# Reshaping a minibinder against an ArnR1-like winged helix protein

Our target was an archaeal protein with an ArnR1-like winged helix-turn-helix domain. Its binding site was a largely helical, hydrophobic surface bordered by charged side chains.

The target sequence, possibly one domain of the protein, was: MHKKDRRERFDIIYNILTILNNENVYKTILARKAKLDSRSIDKYVNLLQRTNLITVDASKGGRHILKITEKGRAFLNIYEELIRLIRC

We began with this 92-residue minibinder: SEEEDETEEEKRKRYAKMAKRIIKLFKQLLELFKELIKVLKKQFGDSDKVFDELEKFVKKRFKKVKKRFPKDIADEIFAAVDEYLDAIEKDQ

Co-folded model of the target and the binder:
């Protein structure tokens, strides 16, 4: 039995958006990079899609490719500028 | 040249300007968190924990404010942060 994920959900959300800001990936790849099981990744993908922070596109072969939206990038840009002012 | 040296008054004006920008950016960021909180509560069914997690996330990132800014300016920043977090909690 794997250890329970002790990360807070906002940390997970930020990590997912950071991954997708660097590259578009399949859901299975995102789950691995974010260290999430299949049930958890489905919940976060649904959350981020419903809030328009990512899109889910069908690719050739029936798998879905995940992409950050302009709103998702704006979220990251605002956050990173805020952190830069605090730390620098 | 005297360009390299900043008076204490000029330094405090710069910190005040930075504080205003930090507060403005935080307000913009928090509007996005409002949307996330609504969906998180509905999807995961634990409304009280979501706000506590948001507060922890925010306060973790703001820890260095006390070291970076003079006390009165840092207090102003945290007062604004607490006000906006309280507003979101009450709006829920």
């Amino acid at each position: 039995m794997h250890k329970k994920d002790r990360r807070e959900r906002f940390d997970i959300i930020y990590n997912i958006l950071t991954i997708l800001n660097n590259e578009n990936v399949y859901k299975t790849i995102l789950a691995r990079k974010a260290k999430l099981d299949s049930r958890s990744i489905d919940k976060y993908v649904n959350l981020l899609q419903r809030t328009n922070l990512i899109t889910v596109d069908a690719s050739k072969g029936g798998r879905h490719i995940l992409k950050i939206t302009e709103k998702g990038r704006a979220f990251l840009n605002i956050y990173e500028e805020l952190i830069r002012l605090i730390r620098c | 040249s005297e360009e390299e040296d900043e008076t204490e008054e000029e330094k405090r004006k710069r910190y005040a300007k930075m504080a205003k920008r930090i507060i403005k950016l935080f307000k913009q960021l928090l509007e996005l968190f409002k949307e996330l909180i609504k969906v998180l509560k509905k999807q995961f069914g634990d409304s009280d924990k979501v706000f506590d997690e948001l507060e922890k996330f925010v306060k973790k990132r703001f820890k260095k404010v006390k070291k970076r800014f003079p006390k009165d300016i840092a207090d102003e920043i945290f007062a604004a942060v607490d006000e906006y977090l309280d507003a979101i909690e009450k709006d829920q």

Two binder helices covered the site. The first ran from target L85 and L82, past F75 and L47, to Y44, while the second returned from target R9 and F10 toward I86.

Every effect here came from scoring a computationally predicted interface, and none was confirmed by experiment. Each candidate was built from and compared with the current lead, meaning the best design up to that point.

## F44→W and K56→R

Our first candidate combined F44→W with K56→R, and it ranked higher than the starting design. In helix 1, tryptophan laid a larger ring against the same target residues, R9, K43 and Y44. In helix 2, arginine stayed against target E8 and added a salt bridge to it. Either change could have helped, and both were carried forward.

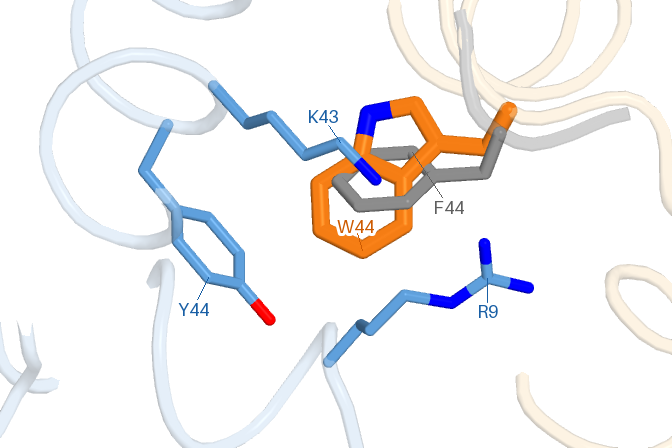
F44→W is shown beside target R9, K43 and Y44, with the old side chain gray, the new one orange and target residues blue. Each close-up shows one of several predicted models, with close polar atoms joined by dashes; only those that persist from model to model count as bonds in the text.

## K64→E

K64→E left the ranking about the same, so the current lead stayed. Lysine and glutamate alike only grazed target I86 from helix 2, which probably explained why reversing the charge mattered so little.

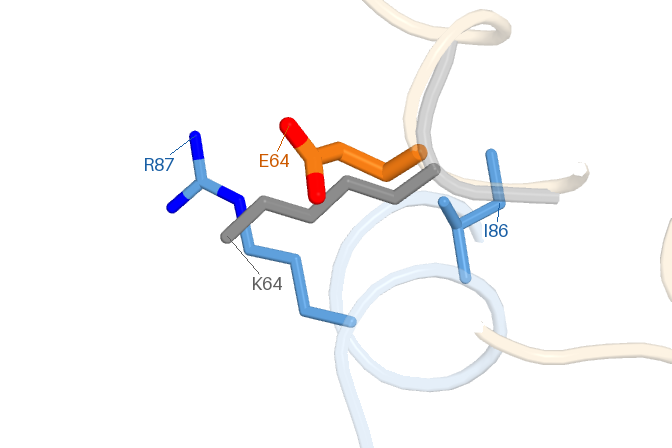
K64→E is shown near target I86 and R87.

## R61→D

The calculation was indifferent to R61→D, and it was not kept. The helix 2 arginine had formed a salt bridge with target D11, hydrogen-bonded to Y79 and rested against Y79 and I83. Aspartate paired with target R87 instead, while binder K60 took over D11, perhaps making up the loss.

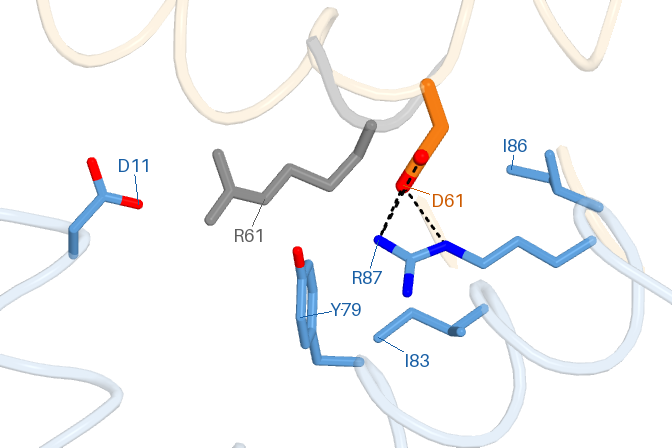
R61→D appears among target D11, Y79, I83, I86 and R87.

## R21→K and V50→D

R21→K with V50→D ranked level with the current lead and was set aside. In helix 1, lysine kept contact with target L85 but lost the salt bridge to E81. In helix 2, aspartate traded valine's packing against target F10 for a salt bridge with R9, which binder D46 gave up.

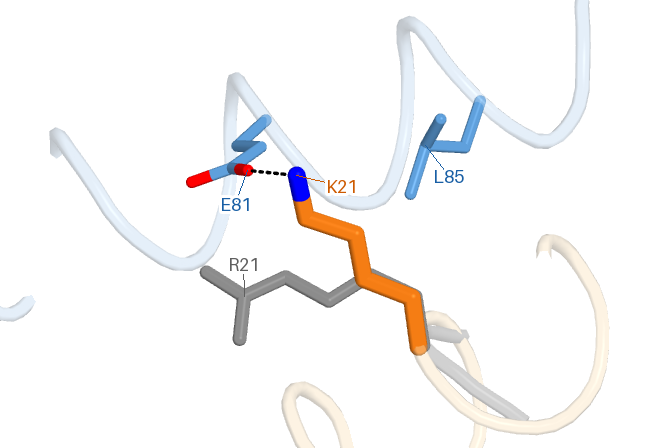
R21→K is shown with target E81 and L85.

## E35→Q and L54→W

Combining E35→Q and L54→W gave a poorer predicted binder, and both were dropped. On helix 1, the salt bridge to target K71 became a hydrogen bond. On helix 2, tryptophan met target F10 as leucine had, but binder V50 lost F10 and binder L40 lost target R9. Weaker charge pairing or crowding could have been responsible.

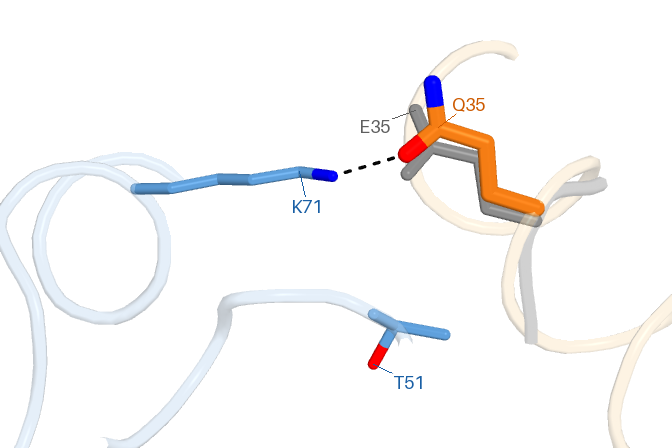
E35→Q appears beside target T51 and K71.

## R68→K

R68→K was expected to leave affinity about unchanged and was not adopted. The helix 2 arginine had rested against target I86 and C88. Lysine lost I86 but kept C88 and hydrogen-bonded to the backbone of target L85 and C88, apparently an even exchange.

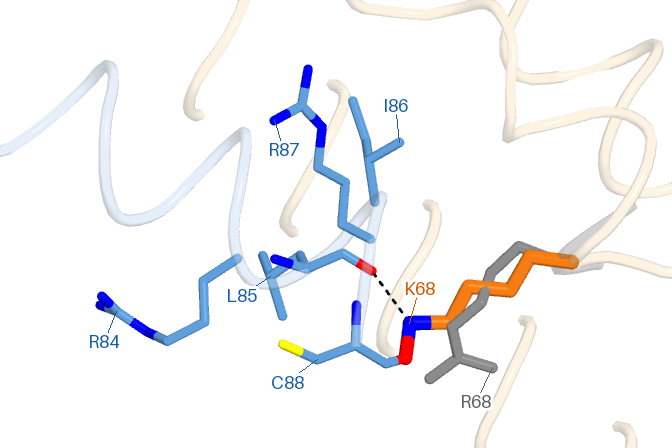
R68→K is shown alongside target R84 through C88.

## L29→M

L29→M was comparable by the score, so leucine stayed. This helix 1 position faced the middle of the hydrophobic surface. Methionine kept target F75 and Y79 and exchanged I78 for L82, suggesting that another nonpolar shape could serve equally well.

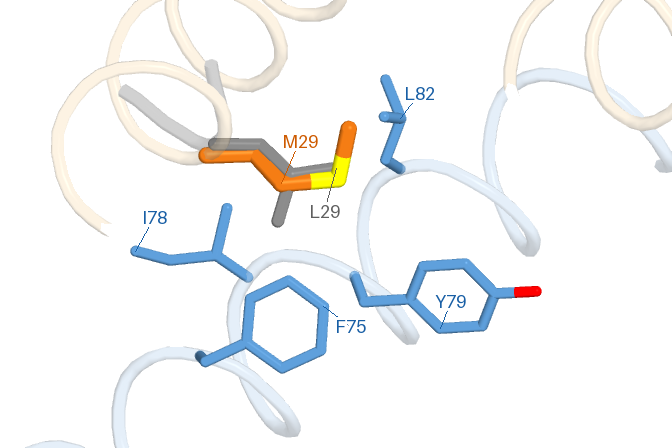
L29→M appears among target F75, I78, Y79 and L82.

## Q28→V

Q28→V made no clear difference to the ranking and was left behind. Glutamine had leaned on target I78 from helix 1, whereas the shorter valine scarcely reached it. That contact therefore seemed to contribute little.

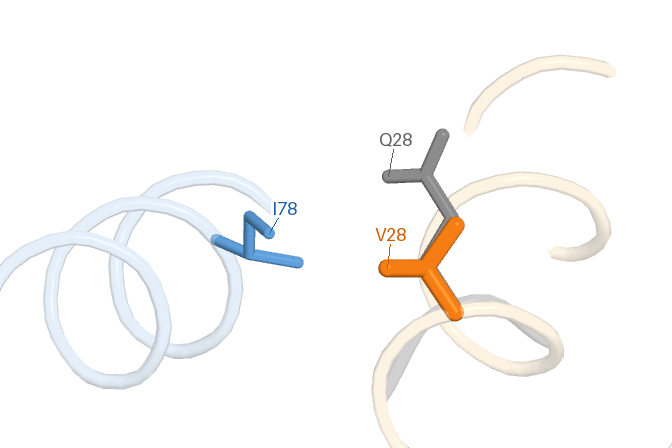
Q28→V is shown next to target I78.

## F57→Y

F57→Y was neither favored nor disfavored, and the current lead stood. The helix 2 ring still met target F10, D11 and Y79, now also touching E8 and hydrogen-bonding to Y79. Losses elsewhere, including binder V50's contact with target F10, may have offset those gains.

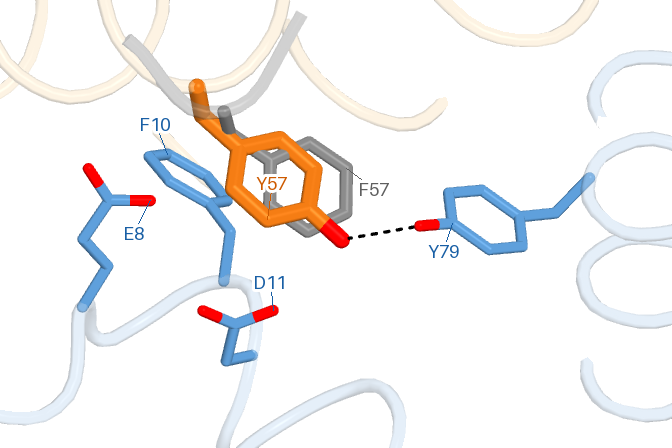
F57→Y appears with target E8, F10, D11 and Y79.

## M18→H and V65→W

Together, M18→H and V65→W were expected to reduce affinity, and neither was kept. Histidine preserved the helix 1 contact with target L85, while tryptophan on helix 2 extended from target I86 to R87. Target D11 also switched partners, from binder R61 to K60. A more polar neighbor for L85 or excess bulk near I86 might have hurt, but the contacts did not settle it.

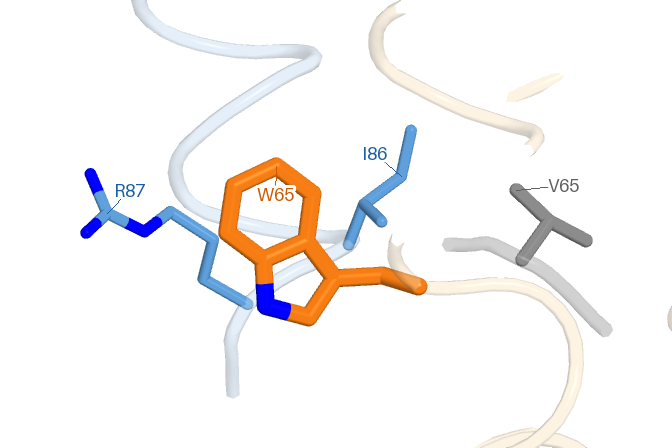
V65→W is shown near target I86 and R87, with the old binder overlaid on the new pose.

## L40→Y and E53→S

The candidate with L40→Y and E53→S ranked about the same and went no further. On helix 1, tyrosine gained a hydrogen bond to target R9 but lost F10. On helix 2, serine gave up the salt bridge to target R9, kept the bond to its backbone and added one to E8. These trades may have balanced out.

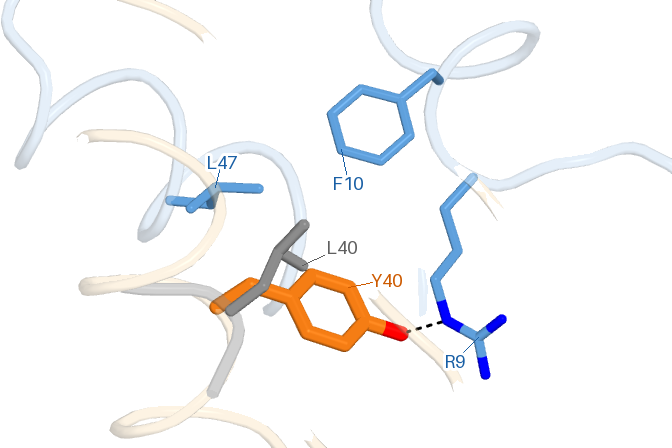
L40→Y appears beside target R9, F10 and L47.

## L40→M

L40→M was favored by the calculation and joined W44 and R56 in the current lead. Methionine retained leucine's contacts with target R9, F10 and L47 and also reached I13. Its longer, flexible chain plausibly fitted this largely nonpolar patch better, although several surrounding contacts shifted too.

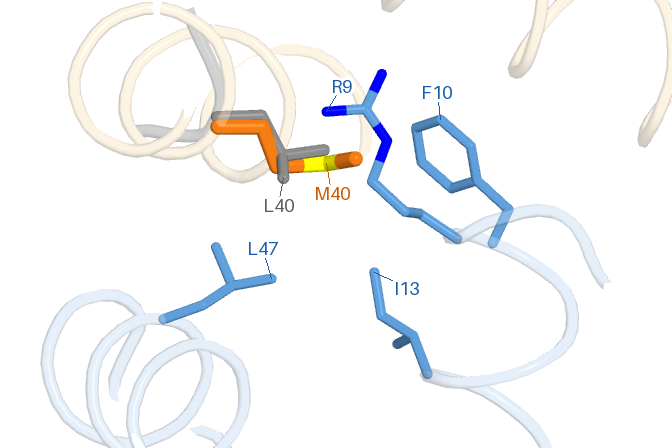
L40→M is shown among target R9, F10, I13 and L47.

## E35→Q and K64→R

E35→Q with K64→R gave a similar predicted binder and was not retained. Glutamine again turned the salt bridge with target K71 into a hydrogen bond, while arginine only brushed target I86 and R87. This pointed toward L54→W as the earlier liability, though that replacement was never tested alone.

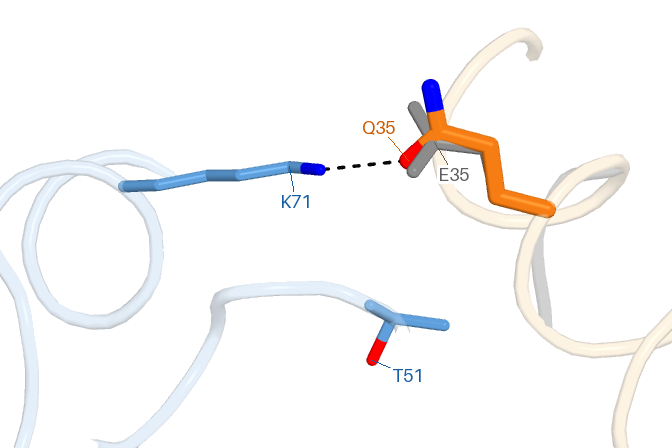
E35→Q is shown with target T51 and K71.

## W44→F and R56→K

Restoring two original residues, W44→F and R56→K, was inferior by the score, so W44 and R56 stayed. The smaller ring still touched target R9, K43 and Y44, but lysine lost the salt bridge to target E8. The result supported the tryptophan and arginine pair again without separating their contributions.

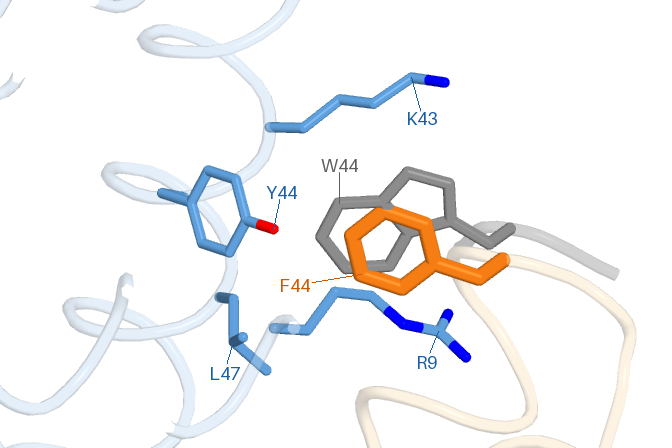
W44→F appears beside target R9, K43, Y44 and L47.

## R61→I

R61→I ranked alongside the current lead without displacing it. Isoleucine abandoned target D11, Y79 and I83 for nonpolar contact with I86, while binder I22 and F26 gained packing nearby. As with aspartate, the arginine's polar network appeared replaceable.

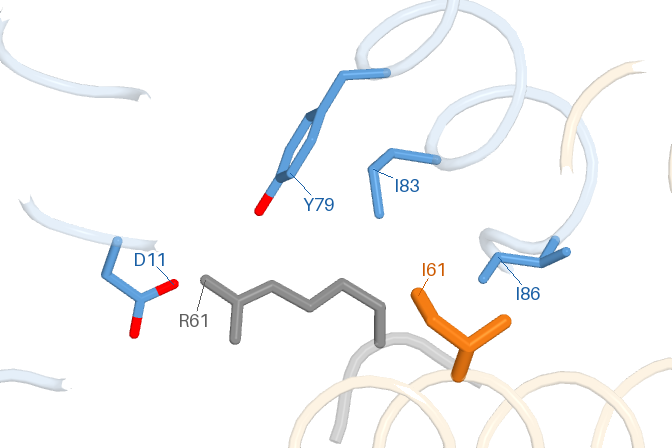
R61→I is shown with target D11, Y79, I83 and I86.

## L29→F and K42→R

Predicted affinity held steady with L29→F and K42→R, and neither helix 1 replacement was carried forward. Phenylalanine added target L82 to leucine's F75, I78 and Y79. Lysine had sat near the like-charged target R50, whereas arginine made no consistent contact. Both changes looked helpful, so the contacts left the tie unexplained.

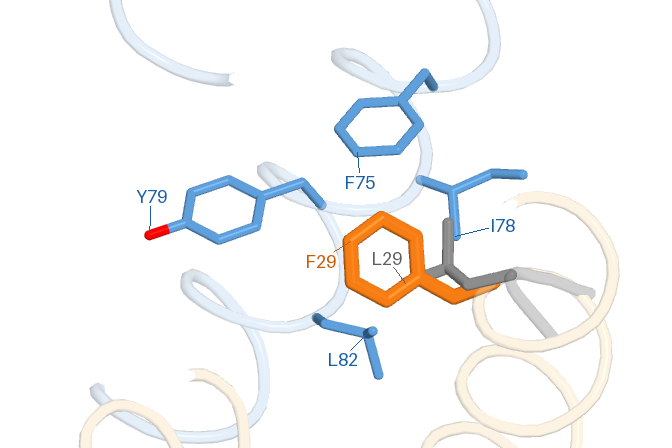
L29→F appears among target F75, I78, Y79 and L82.

## L25→K and R68→N

L25→K with R68→N was about equal by the score, leaving the current lead in place. On helix 1, lysine kept target E81 and L82 but lost I78. Asparagine replaced arginine's contacts along target I86, R87 and C88 with a hydrogen bond to the I86 backbone. New packing by binder M18 and I22 may have compensated.

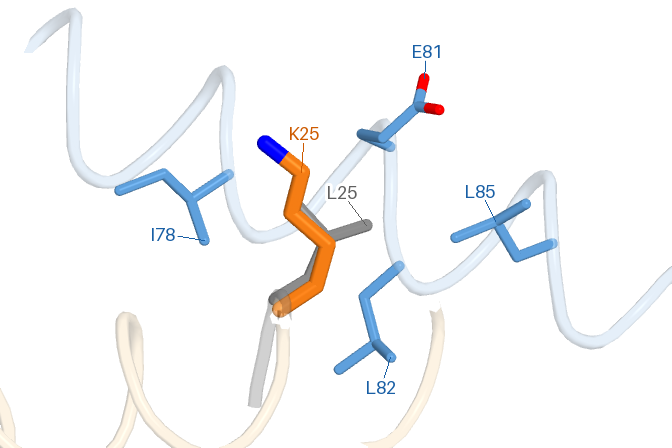
L25→K is shown near target I78, E81, L82 and L85.

## M40→F and W44→D

M40→F with W44→D ranked lower and was discarded. Phenylalanine kept all of methionine's partners and added target Y44. Aspartate formed a salt bridge with target R9 but surrendered tryptophan's packing against R9, K43 and Y44. Losing that aromatic cover was a plausible cause, though a rigid ring at position 40 could also have contributed.

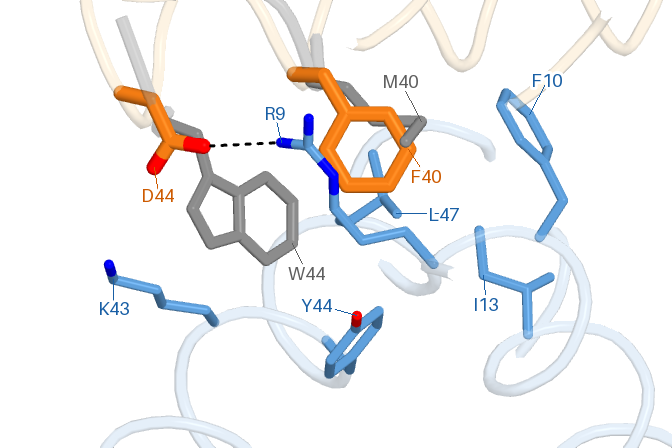
M40→F and W44→D appear with target R9, F10, I13, K43, Y44 and L47.

## L40→M, F44→W and K56→R together

The best design overall carried L40→M, F44→W and K56→R. It ranked higher than the start, and its interface was predicted with confidence.

Its sequence was: SEEEDETEEEKRKRYAKMAKRIIKLFKQLLELFKELIKVMKKQWGDSDKVFDELERFVKKRFKKVKKRFPKDIADEIFAAVDEYLDAIEKDQ

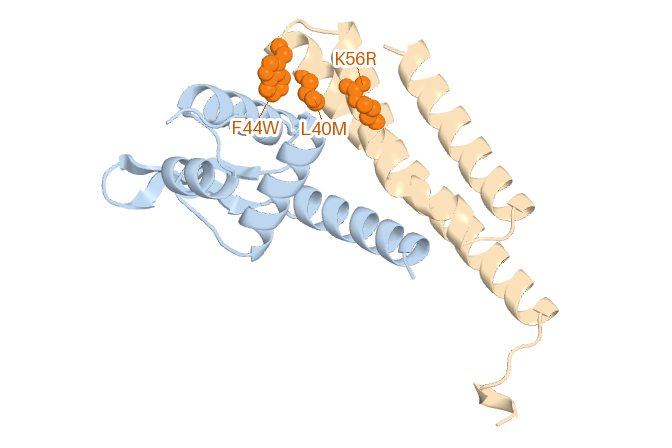
The whole final complex is shown with the target pale blue, the binder pale orange and the side chains changed from the start as orange spheres.

So what did this target want from a binder? In the predictions, a nonpolar face carried the interface. Binder I22, L25, L29, L32, F33 and L36 covered the strip from target L85 to L47, binder L54 and F57 met target F10, and binder F62 and V65 met target I86. Several sites tolerated substitution without reward, including binder positions 28, 29, 61, 64 and 68, and an extra contact alone did not guarantee a higher rank.

The calculation argued against tryptophan at binder positions 54 and 65, histidine at 18, and phenylalanine at 40 with aspartate at 44, although each warning came from paired replacements. Its gains clustered around target E8, R9, I13 and Y44. There, the predictions favored a flexible, nonpolar methionine at binder position 40 and, as a pair, a broad tryptophan ring at 44 and an arginine at 56 that could form a salt bridge with target E8.